# Changing a minibinder against a Lactobacillales transcriptional repressor

The target is a transcriptional repressor from Lactobacillales.

Target sequence: MNHHANEHFEREFGRHSEDTQQTVDHIISELKKKRIRITEPRKAIITYMVNSHSHPTAEEIYEDLLPDNPGMSFATIYNNLDILIEHGYVHEMKFSGVTSRYDFLGHQHFHIMCEKCGKVTDFPARDLELLKEDAKTHTGYVVRAASVEMFGICPSCQKEDKGV

Starting binder: DDDEELERLIARFEQARDDRELEEVFEELGQLFLRVLKRNGGKRGDPEVKRAQAAIEAFRAALRERRRQ

Predicted complex (target, then binder):
């Protein structure tokens, strides 16, 4: 008999953009199981985050959603981001003196933020699975999510620093 | 002027006694941010825009702390 050891990695790793609606439906289903009411604004925010690859700020989410969601408020956005962070679907990238950016954790990759302009760039998470395996080996935890944040100066800001 | 409005919003936050008042202040701060952002041509890197964004984050952090008590 075949045994499926550690199904967590397979669930989170093998799904991509063709399943975007399935991902939204999964998140909604899981939140319903936790007795969290699914309102239209909450659904819109979940859908936005699942489809986002830009690491938006709350203000960007607000402006993008408001035309089709006229009852949207900043309080609603922040409350729902807090729910998604609490349940492990979103990571908040904080930076001193810069507004937080939000990353949907269905994608495993590294983030690097420019300390001058706040641009966030992704690059492949080739080693993130090795880090998760090391953490499991050393601590015994079932690792549910991981993110790596780096900080630096982007090429555009490097050119500005050098002048002409 | 927006600096005076920000000071008034801070004062209202400190005086607020229930969640509805806090949410109203939060929404007004968000609207202040949008005015500042639009006045600066949507440029999020401008110092004025960054100050308004920082104020939102400070209020959000204080709101979370107050609710946990």
């Amino acid at each position: 008999m075949n045994h499926h050891a550690n199904e967590h990695f397979e669930r989170e790793f093998g799904r991509h953009s063709e399943d975007t609606q399935q991902t939204v439906d999964h998140i909604i289903s899981e939140l319903k199981k936790k007795r969290i009411r699914i309102t239209e604004p909450r659904k819109a925010i979940i859908t936005y985050m699942v489809n986002s690859h830009s690491h938006p700020t709350a203000e960007e989410i607000y402006e993008d959603l408001l035309p089709d969601n006229p009852g949207m408020s900043f309080a609603t956005i922040y409350n729902n981001l807090d729910i998604l962070i609490e349940h492990g679907y979103v990571h908040e990238m904080k930076f001193s003196g810069v507004t937080s950016r939000y990353d949907f954790l269905g994608h495993q990759h590294f983030h690097i933020m420019c300390e001058k302009c706040g641009k966030v760039t992704d690059f492949p998470a080739r080693d993130l699975e090795l880090l998760k395996e090391d953490a499991k080996t050393h601590t015994g935890y079932v690792v549910r999510a991981a993110s790596v944040e780096m900080f630096g100066i982007c090429p555009s800001c490097q050119k500005e620093d050098k002048g002409v | 002027d927006d600096d005076e409005e920000l000071e008034r919003l801070i004062a209202r936050f400190e005086q607020a006694r229930d969640d509805r008042e806090l949410e109203e202040v939060f929404e007004e701060l968000g609207q202040l941010f949008l005015r500042v952002l639009k006045r600066n041509g949507g440029k999020r890197g401008d110092p004025e825009v960054k100050r308004a964004q920082a104020a939102i984050e400070a209020f959000r952090a204080a709101l979370r702390e107050r609710r946990r008590q």

All structures and outcomes here are computed predictions, not measurements.

## The binder's second and third helices

Q: Does F26R + I56S, in helices 2 and 3 respectively, hurt binding?

A: Yes, predicted binding suffers, and the starting binder remains the working design. Neither docks reliably, so contacts cannot explain the loss.

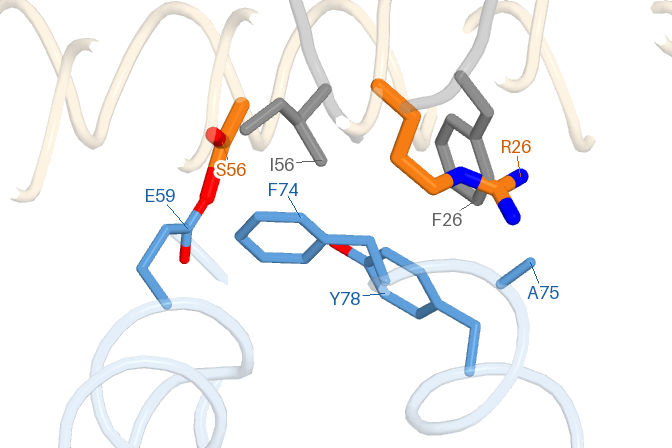
F26R + I56S with target E59, F74, A75 and Y78; old side chains are gray, new ones orange and target residues blue. Each close-up shows one of several predicted models, with close polar atoms joined by dashes; the text counts only contacts that most of the models share.

Q: Does F26R alone gain or lose affinity?

A: It loses predicted affinity. A charged side chain replaces an aromatic ring, but the binder's placement is still too uncertain to show why that matters.

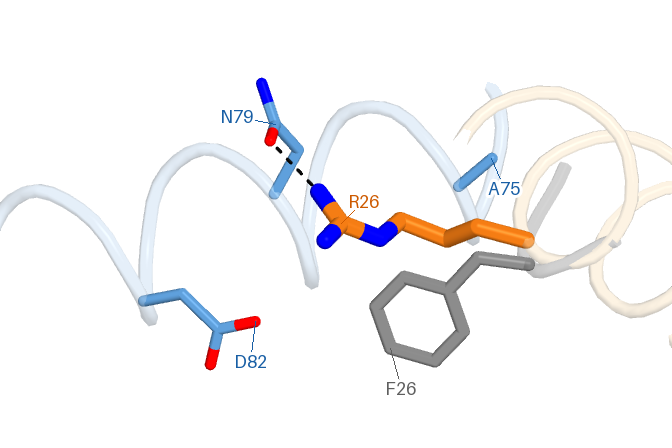
F26R with target A75, N79 and D82, the old binder laid onto the new pose.

Q: Is L37N + R67E, in helices 2 and 3, at least as good as the working design?

A: Yes, it is predicted to roughly match it, though it is not kept. There is still no dependable interface to interpret.

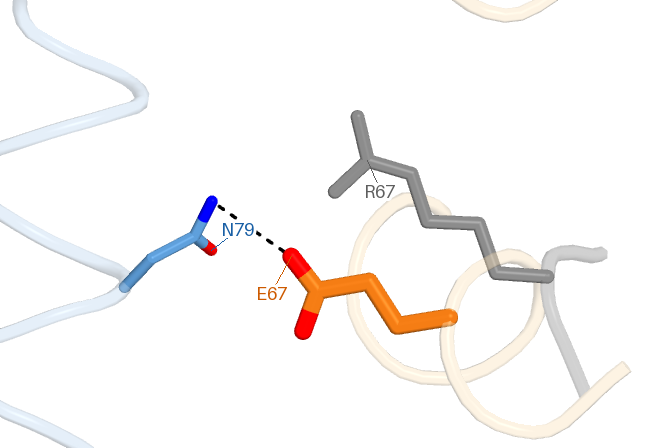
R67E with target N79, the old binder laid onto the new pose.

## The loop between the helices

Q: Would the loop changes G42R + R44Y make the binder hold on more firmly?

A: Yes, far more firmly in the prediction, and this becomes the working design. The binder now has a well-defined position. Its R42 forms a salt bridge with target E63, while Y44 hydrogen-bonds to target T57 and E59 and rests against T57 and T99. A positive charge and a hydroxyl-bearing ring plausibly suit this acidic, polar patch, but their contributions cannot be separated here.

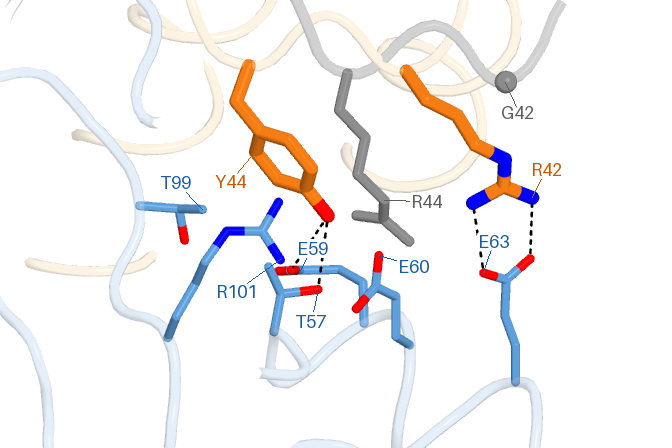
G42R + R44Y with target T57, E59, E60, E63, T99 and R101.

Q: With E27Q + Y44A, is binding tightened or loosened?

A: Loosened, the prediction suggests. In helix 2, Q27 keeps the contacts E27 makes with target Y62, S73 and F74. Alanine gives up the tyrosine's hydrogen bonds and touches target V98 instead. The loop change looks the likelier cause, though this round does not isolate it.

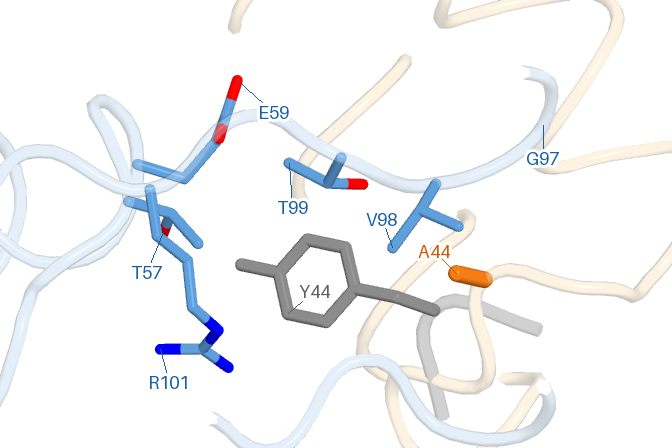
Y44A with target T57, E59, G97, V98, T99 and R101.

Q: Does R42K + Y44L hurt binding?

A: Yes, predicted binding drops sharply. Although still positive, K42 loses the salt bridge to target E63. Leucine lies against target V98 and E115, away from the tyrosine's partners. Either loss could be responsible.

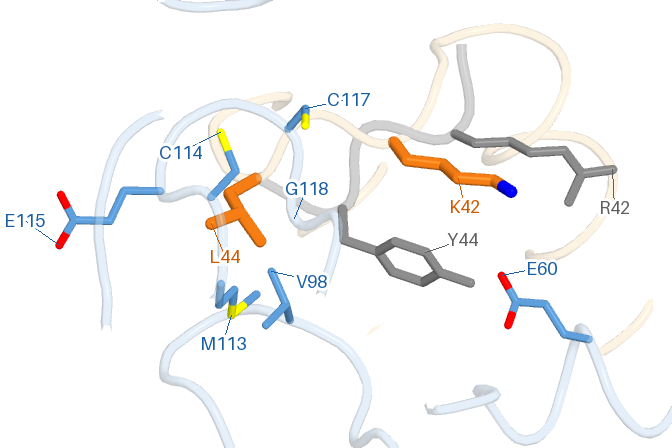
R42K + Y44L with target E60, V98, M113, C114, E115, C117 and G118, the old binder laid onto the new pose.

Q: Does Y44G gain or lose affinity?

A: It loses a great deal of predicted affinity. Glycine only grazes target G97 and V98, and the tyrosine's contacts with T57, E59 and T99 vanish. This single change shows that Y44 matters, perhaps both for those contacts and because glycine makes the loop more flexible.

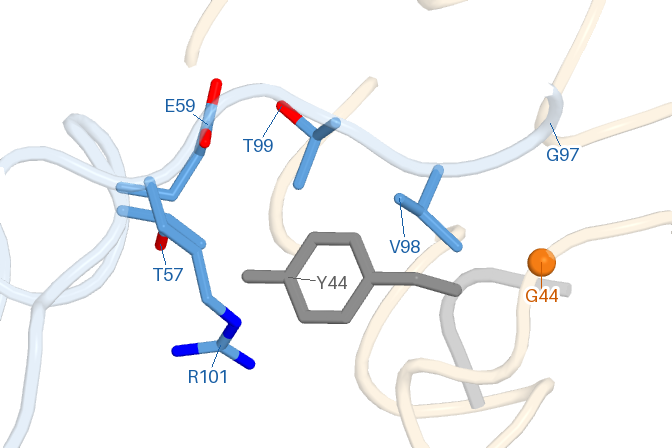
Y44G with target T57, E59, G97, V98, T99 and R101.

Q: Does R42K + Y44F clear the bar set by the working design?

A: No, it is predicted to fall far short. The charge and ring remain, yet the binder no longer docks reliably. Arginine's bridge to target E63, the tyrosine hydroxyl or both may be missed.

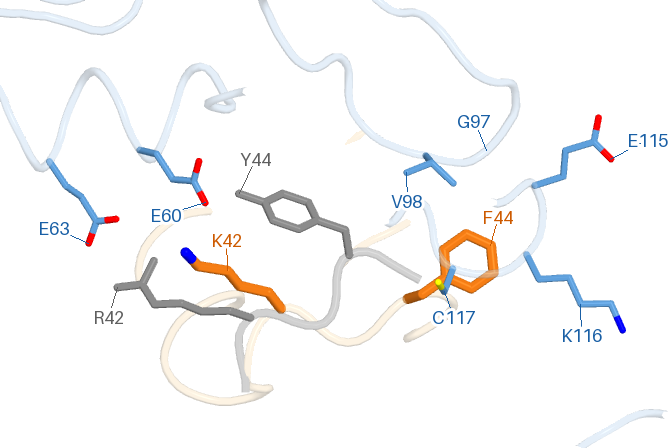
R42K + Y44F with target E60, E63, G97, V98, E115, K116 and C117, the variant laid onto the earlier design's pose.

## The helical face and its neighboring loop

Q: Would Q53E + R67Q, both in helix 3, give a firmer hold?

A: No, the modelled hold is weaker. Like Q53, E53 touches target T99 and hydrogen-bonds to its backbone, and it adds bonds to the T99 side chain and S100 backbone. Binder position 67 only brushes target N79 either way. The extra bonds do not explain the loss, though partly burying a charge may carry a cost.

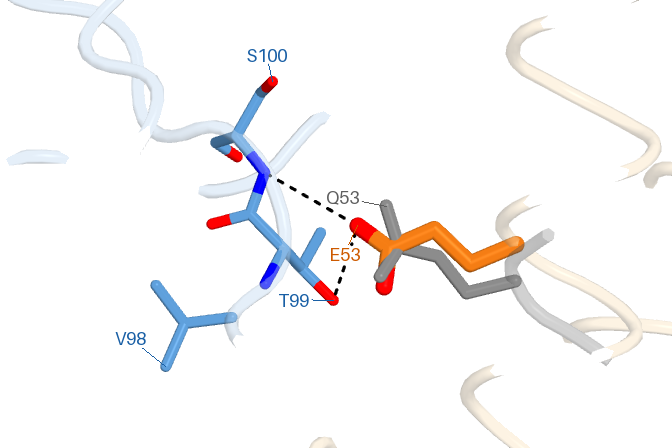
Q53E with target V98, T99 and S100.

Q: Does E27H + K38R, both in helix 2, tighten or loosen binding?

A: It is predicted to loosen it. R38 preserves the lysine's salt bridge to target E63. H27 keeps its contacts with target S73 and the F74 backbone, but leans on Y62 instead of hydrogen-bonding to it. Binder Q53 also loses its bond to the target T99 backbone. Neither change can be blamed alone.

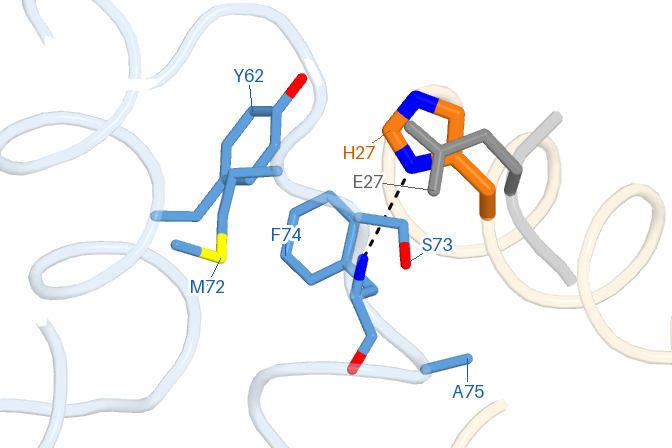
E27H with target Y62, M72, S73, F74 and A75.

Q: Does L34K, in helix 2, hurt binding?

A: Yes, severely, according to the prediction. Leucine nestles against target E59, Y62 and E63, whereas lysine touches only E63. The bridge from binder K38 to target E63 also goes, along with hydrogen bonds from binder Y44 and Q53. Despite the nearby acids, this spot seems to favor hydrophobic packing.

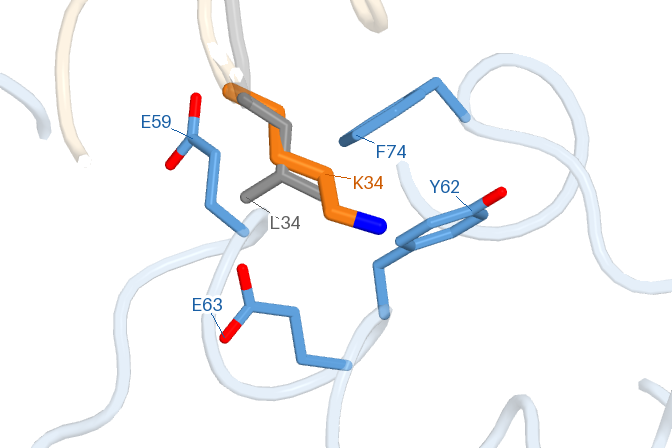
L34K with target E59, Y62, E63 and F74.

Q: Is affinity gained or lost with F26N?

A: Much predicted affinity is lost. In the working design, F26 sits against target F74, A75 and Y78, but with asparagine the binder's placement becomes uncertain. A hydrophobic side chain probably suits this patch, which also fits the earlier loss with arginine.

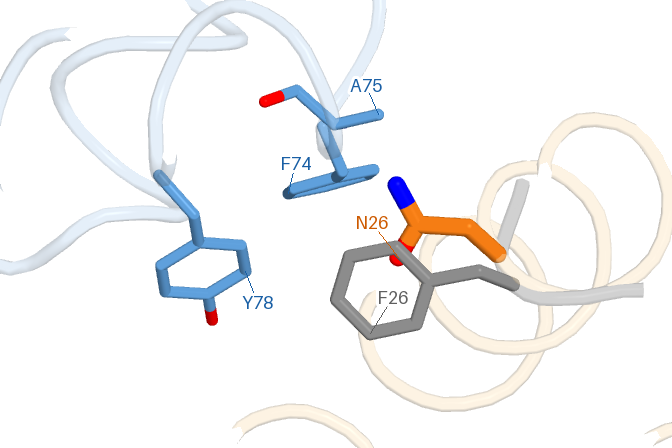
F26N with target F74, A75 and Y78.

Q: Does E27Q + Y44N measure up to the working design?

A: No, its predicted binding is far weaker. Q27 again keeps its contacts, while N44 touches only target V98. Binder L34, K50 and Q53 each lose a contact too. Since E27Q also accompanies Y44A, asparagine seems a poorer fit than alanine, so polarity alone appears insufficient.

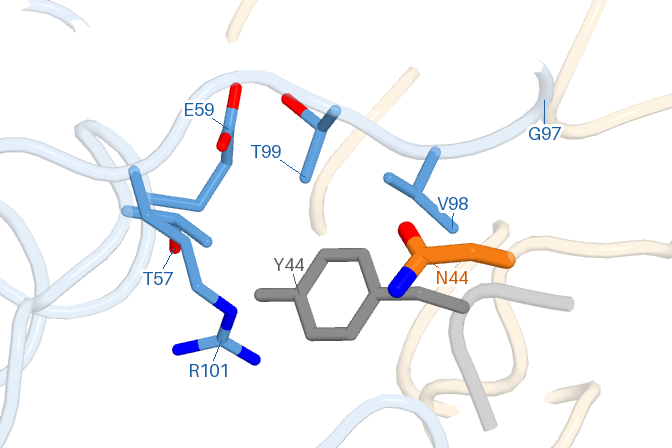
Y44N with target T57, E59, G97, V98, T99 and R101.

Q: Would the binder grip more firmly with F26L + Y44Q?

A: No, the predicted grip is about the same, and the pair is not kept. Of the phenylalanine's partners, L26 retains only target Y78. Q44 loses the tyrosine's hydrogen bonds but touches target V98 and T99 and bonds to the T99 backbone. Binder E27 and Q31 gain packing against target F74, which may help compensate. In this combination, neither ring is essential.

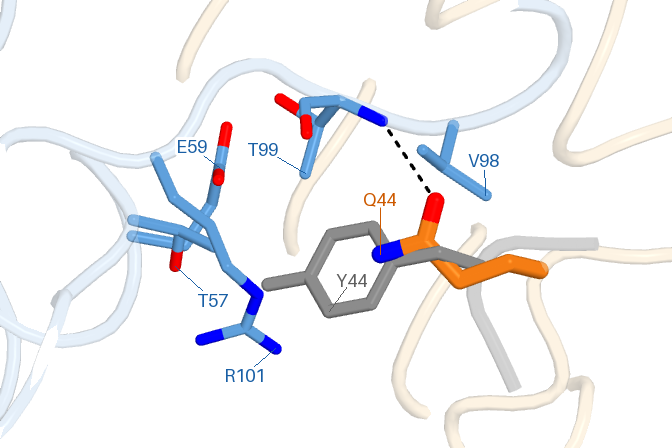
Y44Q with target T57, E59, V98, T99 and R101.

Q: With F33K, in helix 2, is binding tightened or loosened?

A: Greatly tightened in the prediction, and this becomes the working design. Phenylalanine merely rests against target E59. Lysine keeps that packing and adds a salt bridge to E59 and a hydrogen bond to target T99, so its long, positively tipped chain probably suits the site better. Nearby, binder Y44 gives up its bond to E59. Binder E27 trades its bond to target Y62 for one to the A75 backbone, and both it and binder Q31 now touch target F74.

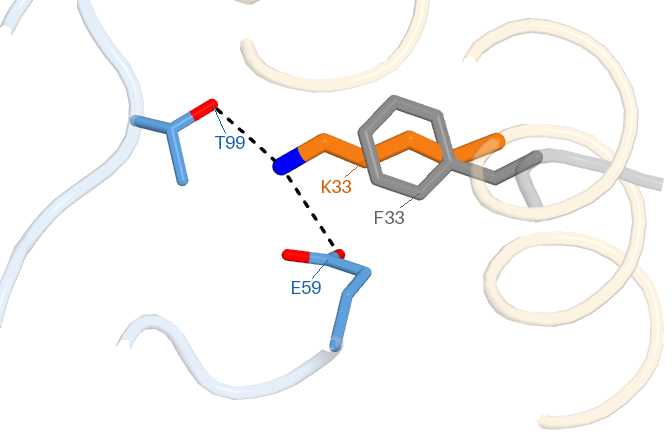
F33K with target E59 and T99.

Q: Does E27R gain or lose affinity?

A: Predicted affinity falls steeply. Glutamate lies against target S73 and F74 and hydrogen-bonds to the F74 and A75 backbone, while arginine keeps only the S73 contact. Backbone NH groups at the start of this target helix likely favor an acceptor, which arginine's side chain lacks.

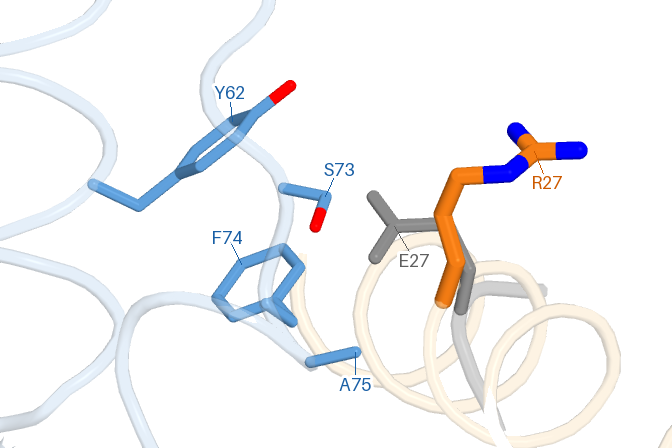
E27R with target Y62, S73, F74 and A75.

Q: Does G30I, in helix 2, hurt binding?

A: Yes, the computed loss is large. Glycine scarcely reaches target F74, whereas isoleucine presses on E59, F74 and Y78. However, binder L37, Q31 and I56 lose their respective contacts with those same residues. The added bulk may wedge the surfaces apart.

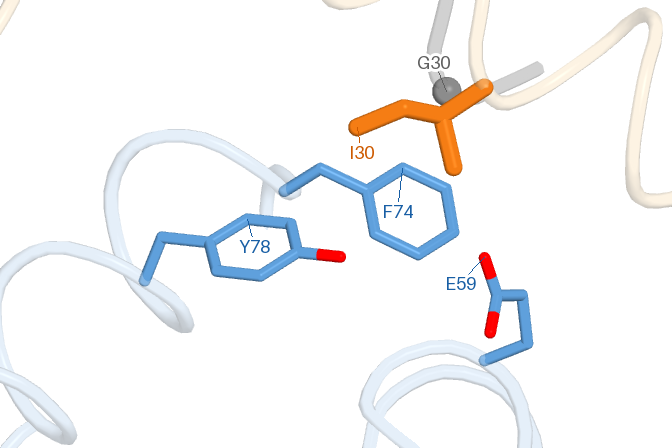
G30I with target E59, F74 and Y78.

## The whole interface

The best design carries F33K + G42R + R44Y and is predicted to bind far better than the starting binder.

Final sequence: DDDEELERLIARFEQARDDRELEEVFEELGQLKLRVLKRNGRKYGDPEVKRAQAAIEAFRAALRERRRQ

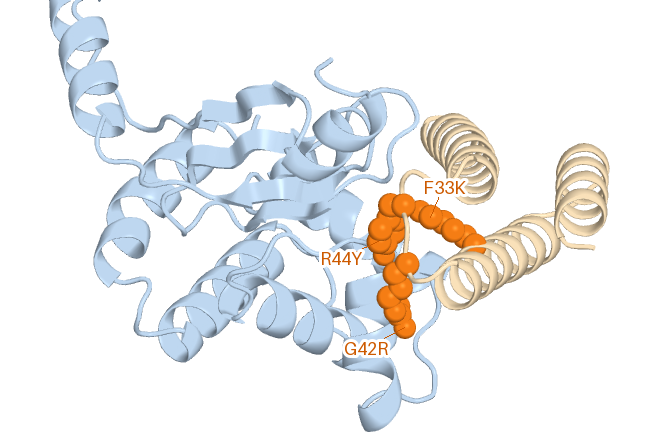
The final complex, with the target pale blue, the binder pale orange and side chains that differ from the start as orange spheres.

The predictions favor positive side chains facing the target's acids: binder K33 at target E59, and binder K38 and R42 at target E63. They also favor hydrophobic packing by binder L34 within that patch, and by binder F26 against target A75 and Y78. Binder position 27 does best with glutamate bonding to the target backbone, and position 30 appears to need a small residue.

In the binder's loop, Y44 suits target T57 and T99, although glutamine is tolerated alongside F26L. Helix 3 adds salt bridges that no round tests, from binder E57 to target K94, binder R60 to target D82 and E92, and binder R64 to target D82.

On the binder, the predictions argue against arginine or asparagine at 26, arginine at 27, bulk at 30, lysine at 34 and glycine at 44.